# Mutations in a minibinder against a Micromonospora HEAT repeat protein

The target is a HEAT repeat domain-containing protein from Micromonospora.

Target sequence: MSTRRSYYEPAPATHATATAALAAGDIDTLTDAMVGLALHDADWRWCQDFYLRVLDHPEEDVRATAAICLGHLARIHHQLDTDRVLPALRARLRDPEVGGTVEDAIADIEQFLAIPPGATQG

Starting binder sequence: KRRVPLFYGDITIPATKASIRRFQEASGGFVLYLRALKRGDKSALELFNHFKKKIERFLGRNPKFRAMFEQIVSEQ

The predicted pose of the binder on its target:
């Protein structure tokens, strides 16, 4: 039924919104725009590159949101450059602030791209 | 560090936006595919287990984890 919701879904955003928020240090606008792009933007390559760029951002909420959004791209588009994305995520499994979120993102990518767990070790 | 209560039981999570988004996504997927299984759609089993594992990773070895899942199941 259309009246039942399990998730919050941010409004669509533009590349310009995300880029400007990053430059301004506006963390709330940035993370909302990142999720809106992951859910709504057809250009998954642009989104992937943006999330990889901010995966080492000093704010933990930005890093965590980037990992979540990479998982969303896999779930929604069934496409990613896994040779770039999986090593970047695996390098951050030991980040005490976001490691569990990174683990979820890797699981999403493996699930939705039908990659056997650990297949890209490397 | 601030924490917020989950909808079911006395389990809490960190109050960051990313943690809340992470849990909402995991629990929504869990409920969606649990309902599909209850309707007899056996093809939902793989995704049900995927989202169940996300919840388990989020909650860790919380002793109230099973009670939370049982309450969610009973409300479907």
């Amino acid at each position: 039924m259309s009246t039942r919701r399990s998730y919050y879904e941010p409004a669509p955003a533009t590349h310009a919104t995300a880029t400007a928020a990053l430059a301004a240090g506006d963390i709330d606008t940035l993370t909302d725009a990142m999720v809106g792009l992951a859910l709504h933007d057809a250009d998954w390559r642009w989104c992937q590159d943006f999330y990889l760029r901010v995966l080492d951002h000093p704010e933990e909420d930005v890093r965590a949101t980037a990992a979540i959004c990479l998982g969303h791209l896999a779930r929604i588009h069934h496409q990613l450059d896994t040779d770039r994305v999986l090593p970047a995520l695996r390098a951050r499994l030991r980040d005490p602030e976001v490691g569990g979120t990174v683990e979820d993102a890797i699981a999403d990518i493996e699930q939705f791209l039908a990659i056997p767990p650990g297949a890209t070790q490397g | 560090k601030r924490r917020v209560p989950l909808f079911y039981g006395d389990i809490t999570i960190p109050a960051t936006k990313a943690s809340i988004r992470r849990f909402q996504e995991a629990s929504g997927g869990f409920v969606l595919y649990l309902r599909a299984l209850k309707r007899g759609d056996k093809s939902a089993l793989e995704l049900f287990n995927h989202f169940k594992k996300k919840i388990e990773r989020f909650l860790g070895r919380n002793p109230k984890f099973r009670a939370m899942f049982e309450q969610i199941v009973s409300e479907q």

All structures and outcomes below are computed predictions, not measurements, and real binding may differ.

## R57H

In the starting design, the first parent, R57 on binder helix 2 rests against target E103 and forms a salt bridge with D104. Histidine here is predicted to be strongly deleterious. The binder can no longer be placed reliably, probably because a shorter, mostly neutral side chain cannot maintain the charge pair.

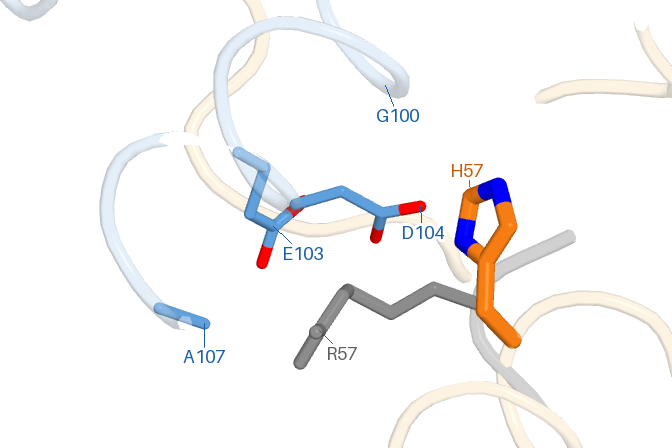
R57H laid onto the parent's pose, with the old side chain gray, the new one orange, and target G100, E103, D104 and A107 blue. Each close-up shows one of several predicted models, with close polar atoms joined by dashes; the text counts only contacts that most of the models share.

## K17R

K17, on binder helix 1, pairs with target D28 and D32. The arginine design comes out far behind in the prediction. Its binding position is uncertain, leaving no contacts to explain why a mutation that keeps the charge costs so much.

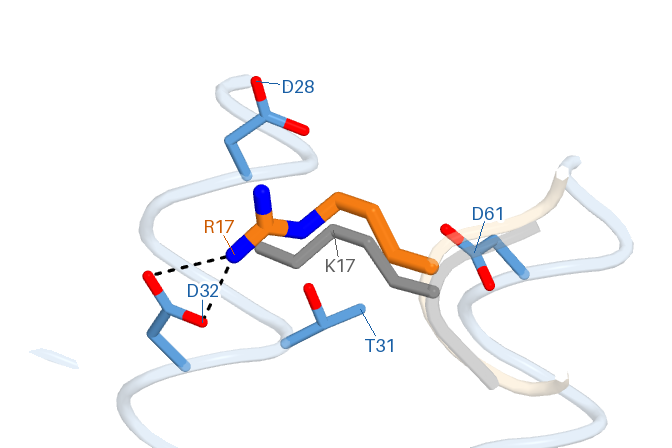
K17R beside target D28, T31, D32 and D61.

## R22N/K54Q

Binder R22, on helix 1, lies against target G100 and T101, hydrogen bonds to the G100 backbone and pairs with D104. Binder K54, on helix 2, touches target D104 and pairs with D108. The double mutation is disfavored by the calculation. The binder shifts, its N22 meeting target I68 and its Q54 hydrogen bonding to D108. The lost salt bridges may be responsible, though the two effects cannot be separated.

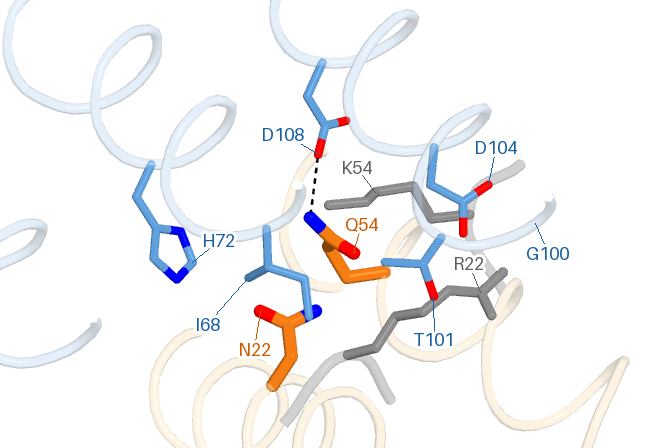
R22N/K54Q with target I68, G100, T101, D104 and D108.

## R57E

This mutation reverses the charge of binder R57, the partner of target D104. The design is far inferior by the score. Glutamate now sits near that aspartate and the binder moves, suggesting that repulsion has replaced a useful attraction.

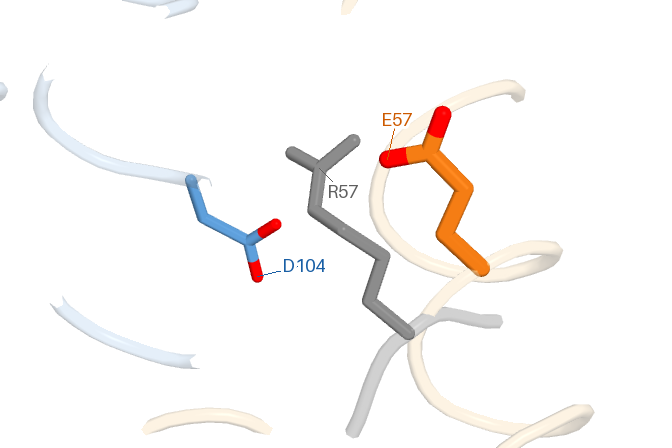
R57E near target D104, with the parent laid onto the new pose.

## H50L

H50, on binder helix 2, fits against target A107, D108 and Q111 and hydrogen bonds to D108. The calculation strongly disfavors leucine. No dependable binding arrangement emerges, perhaps because leucine supplies neither the flat ring nor its hydrogen bond.

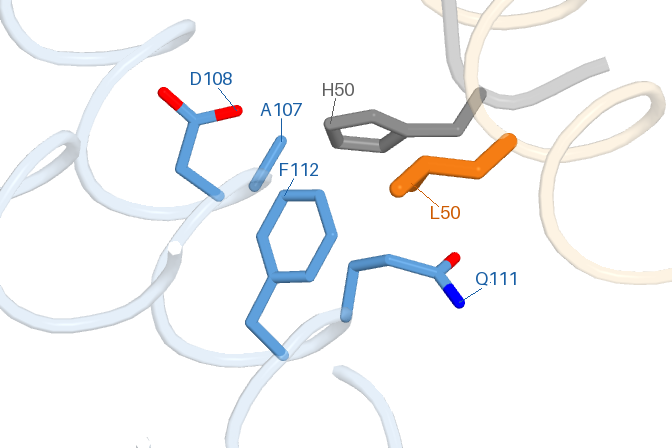
H50L laid onto the parent's pose, beside target A107, D108, Q111 and F112.

## K17R/R22E

Both mutations lie on binder helix 1, where K17 pairs with target D28 and D32, and R22 with target D104. This design comes out ahead in the prediction and becomes the parent.

The new R17 touches target D28, pairs with D32 and hydrogen bonds to target Y8. Binder E22 contacts target I68 and hydrogen bonds to T101, despite the like charge of D104 nearby. Binder R2 and R61 gain salt bridges to target D28 and D104, respectively. Since K17R alone fares badly, R22E makes the difference in this background, possibly by freeing D104 for R61. Its effect without K17R is untested.

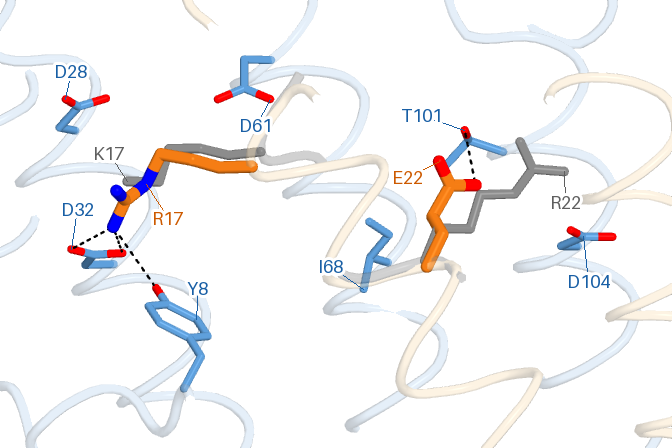
K17R/R22E with target Y8, D28, D32, I68, T101 and D104.

## G9N/R61D

Binder G9, in a loop, makes backbone hydrogen bonds with target R4, while R61 on binder helix 2 touches target G100 and pairs with D104. Together the mutations are predicted to be highly deleterious. The model finds no convincing placement. Aspartate may repel D104, or the loop may need glycine's flexibility.

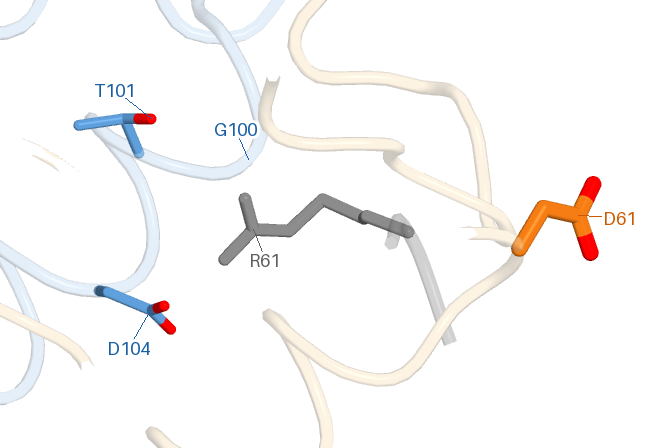
R61D laid onto the parent's pose, near target G100, T101 and D104.

## F51Y

F51, on binder helix 2, lies against target F112. Tyrosine is superior by the score and is carried forward. It only grazes target R75 and F112, so the contacts do not explain the gain.

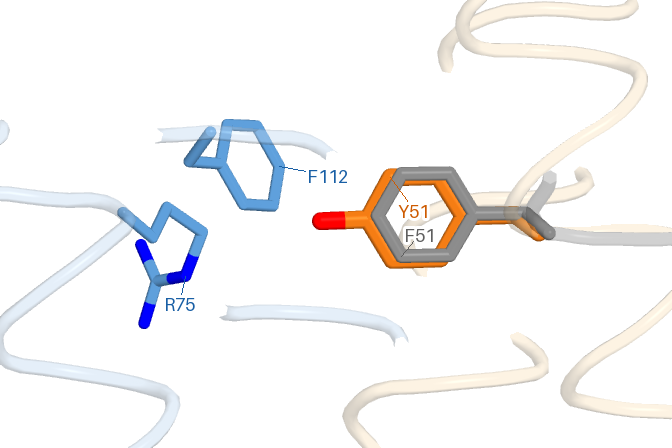
F51Y beside target R75 and F112.

## K1R/G9D

At the binder's amino terminus, K1 forms a salt bridge with target E60, and further along G9 bonds backbone to backbone with target R4. The design falls far behind its parent in the prediction. The binder shifts: its R1 finds no stable partner, its D9 just brushes target S6, and its R2 loses target D28. Either mutation could be responsible.

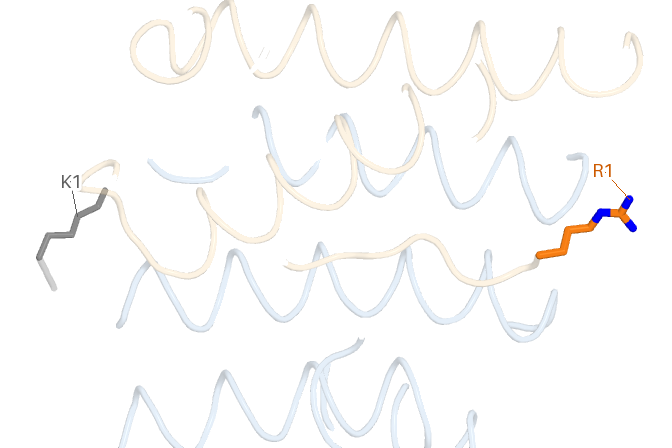
K1R with the parent laid onto the new pose and no target residue near enough to draw.

## K54N

Binder K54 holds a salt bridge with target D108. Asparagine is heavily disfavored by the calculation. It scarcely reaches D108, and the displaced binder also loses the salt bridges of its K1 and R2. As the K54Q pair hints, this position seems to need both length and positive charge.

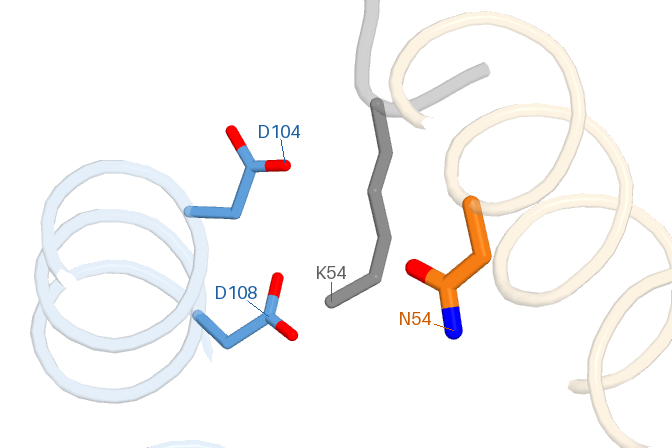
K54N beside target D104 and D108.

## F7W

F7, on binder strand 1, leans on target R4 and R5 and makes backbone hydrogen bonds with S6. Tryptophan is predicted to be neutral, and the parent keeps F7. The larger ring adds contact with S6 while the backbone bonds persist, so these may matter more than ring size.

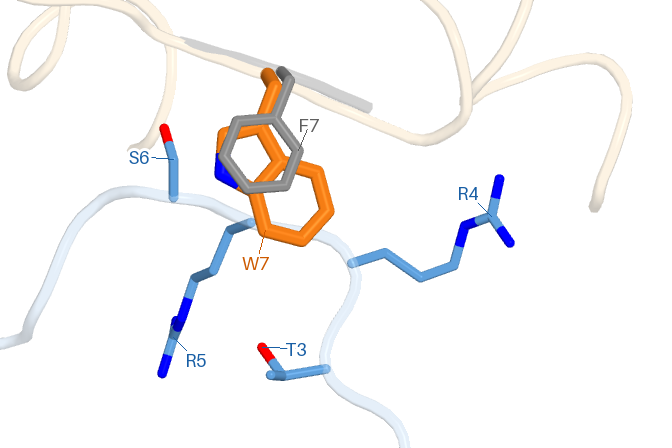
F7W along target T3, R4, R5 and S6.

## H50F

In this parent, binder H50 contacts target A107, D108, Q111 and F112, with a hydrogen bond to D108. The phenylalanine design is markedly inferior by the score. Its ring keeps most of these neighbors but loses A107 and the hydrogen bond, and the binder moves. A ring without a polar group is apparently insufficient.

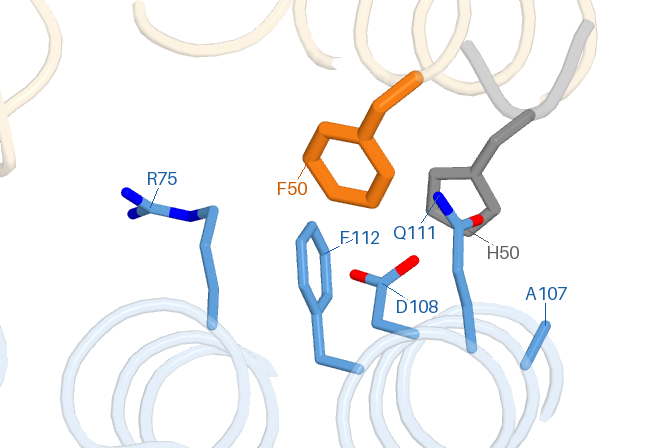
H50F among target R75, A107, D108, Q111 and F112.

## R21L

R21, on binder helix 1, pairs with target D32 and touches V35. The calculation favors leucine, and this design becomes the parent. L21 settles against target Y8, V35 and I68, while binder R17 and Q24 also gain contact with that tyrosine. A nonpolar side chain probably suits this hydrophobic patch better, and the salt bridge may be dispensable because R17 still pairs with D32.

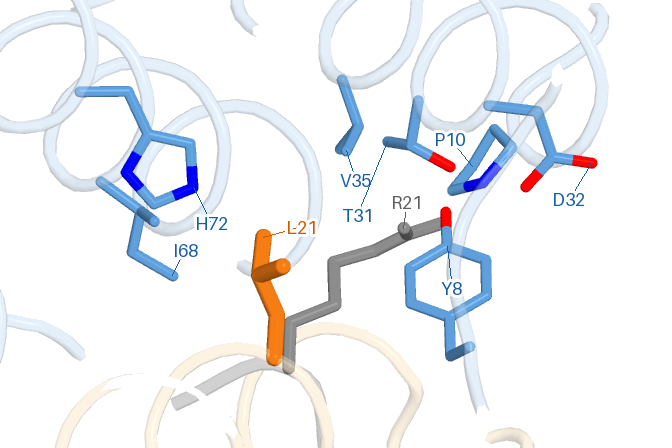
R21L with target Y8, D32, V35 and I68.

## L6Y/R61S

Binder L6, on strand 1, makes only glancing contact with target S6, whereas binder R61 touches target G100 and pairs with D104. The prediction puts this design far behind. Neither new residue keeps a consistent contact, and the binder slips, losing the salt bridges of its K1 and R2. Removing R61 is the likelier cause, but no design isolates it.

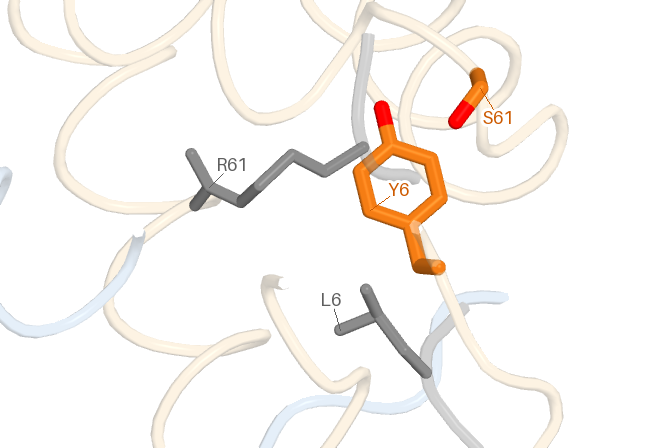
L6Y/R61S with the parent laid onto the new pose and no target residue within drawing range.

## K54R

Arginine replaces the binder lysine that pairs with target D108. The design is level with the parent by the score, so K54 stays. R54 preserves the salt bridge and lies against target D104 and D108, consistent with either long, positive side chain serving here.

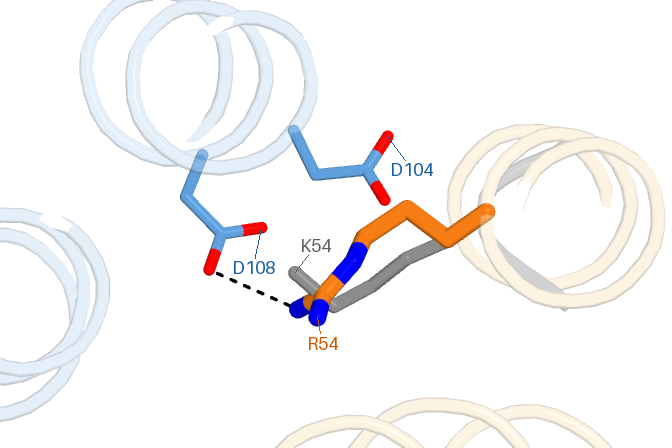
K54R beside target D104 and D108.

## E46H

E46, on binder helix 2, hydrogen bonds to target Q111. Histidine is neither favored nor disfavored by the calculation and is not retained. It makes little contact with Q111, suggesting that the hydrogen bond contributes little.

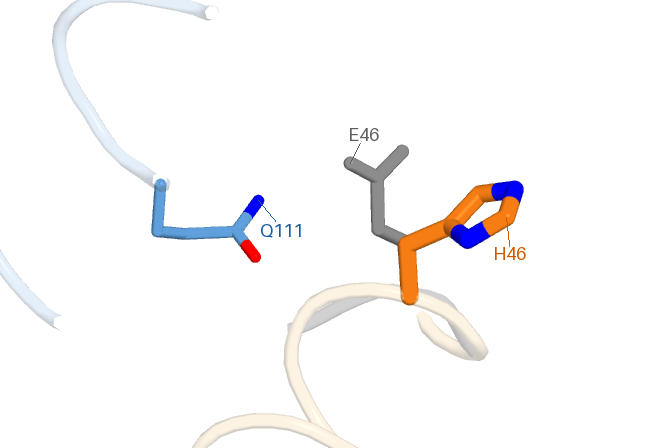
E46H near target Q111.

## H50T

Binder H50 again starts against target A107, D108 and Q111, hydrogen bonded to D108. Threonine is predicted to be severely deleterious. It touches only Q111, while binder L47 and Y51 lose contact with target Q111 and F112, respectively. Although polar, threonine is probably too short to take over histidine's bond.

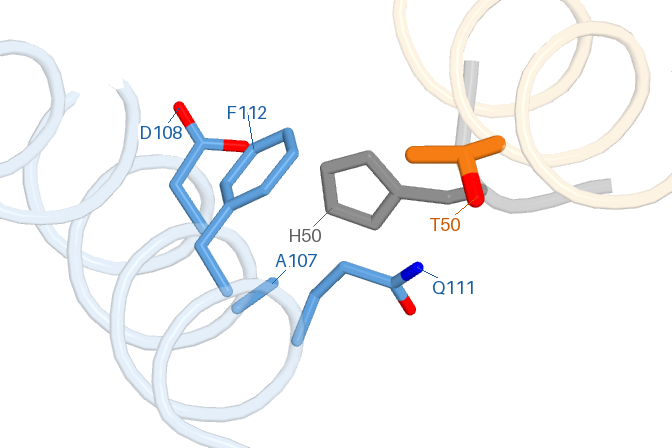
H50T with target A107, D108, Q111 and F112.

## R17Y/E22L

Binder R17 touches target Y8 and pairs with D28 and D32, while binder E22 contacts target I68 and hydrogen bonds to T101. The double mutant is inferior by the score. Its Y17 lies against target Y8, T31 and V35 and hydrogen bonds to D32, but both salt bridges disappear. Its L22 retains only nonpolar contact with T101, and binder L21 and Q24 no longer rest on target Y8. Losses at either site may outweigh the new contacts.

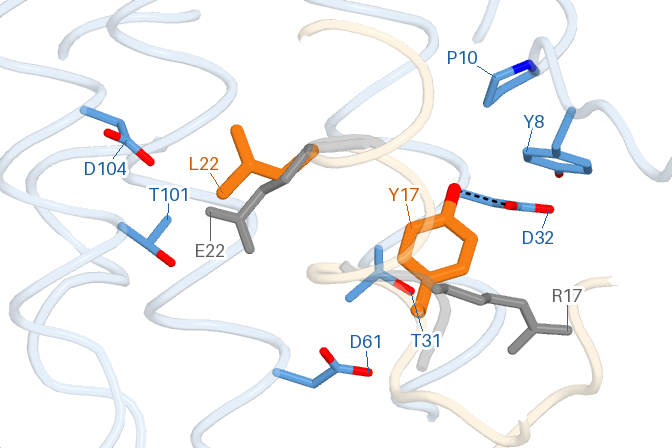
R17Y/E22L with target Y8, T31, D32, D61, T101 and D104.

## E46N

This mutation shortens and neutralizes binder E46, the hydrogen bond partner of target Q111. The design comes out about even in the prediction, leaving the parent unchanged. Like histidine, asparagine hardly meets Q111, again implying a minor interaction.

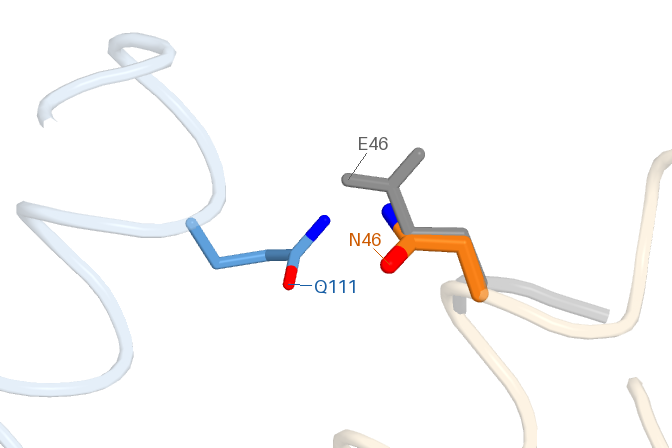
E46N near target Q111.

## K17R/R21L/R22E/F51Y

The best design overall carries these four mutations. It is far superior to the starting design by the score, and its interface is predicted with confidence.

Final sequence: KRRVPLFYGDITIPATRASILEFQEASGGFVLYLRALKRGDKSALELFNHYKKKIERFLGRNPKFRAMFEQIVSEQ

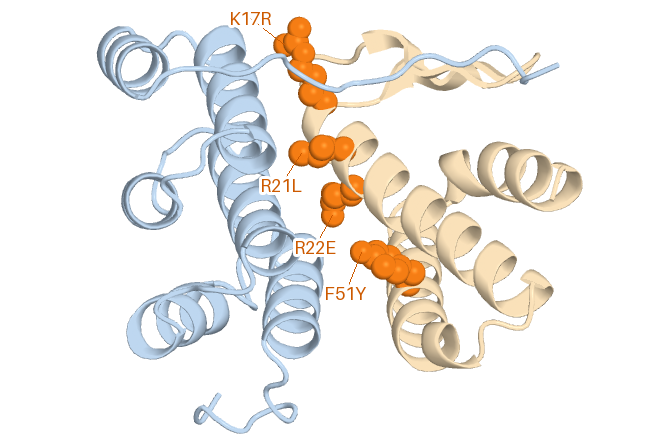
The final complex, with the target pale blue, the binder pale orange and side chains that differ from the start as orange spheres.

## What the predictions favor against this target

On binder helix 2, the predictions favor long, positive side chains facing target D104 and D108: lysine or arginine at 54, arginine at 57, and probably arginine at 61, which is changed only in double mutants. Histidine at 50 appears to provide both fit and a hydrogen bond to D108. Tyrosine is preferred to phenylalanine at 51, while position 46 is tolerant.

On helix 1, they favor leucine at 21 against target Y8, V35 and I68, and arginine at 17 facing target D28 and D32 when accompanied by glutamate at 22. Near the binder's amino terminus, either phenylalanine or tryptophan at 7 preserves the backbone pairing with the target's loop.

The changes to avoid, by these predictions, are removing or reversing the positive charges at 54, 57 and 61, making position 50 nonpolar or short, and introducing K17R alone. Keeping binder G9 is also prudent, although that evidence comes only from paired mutations.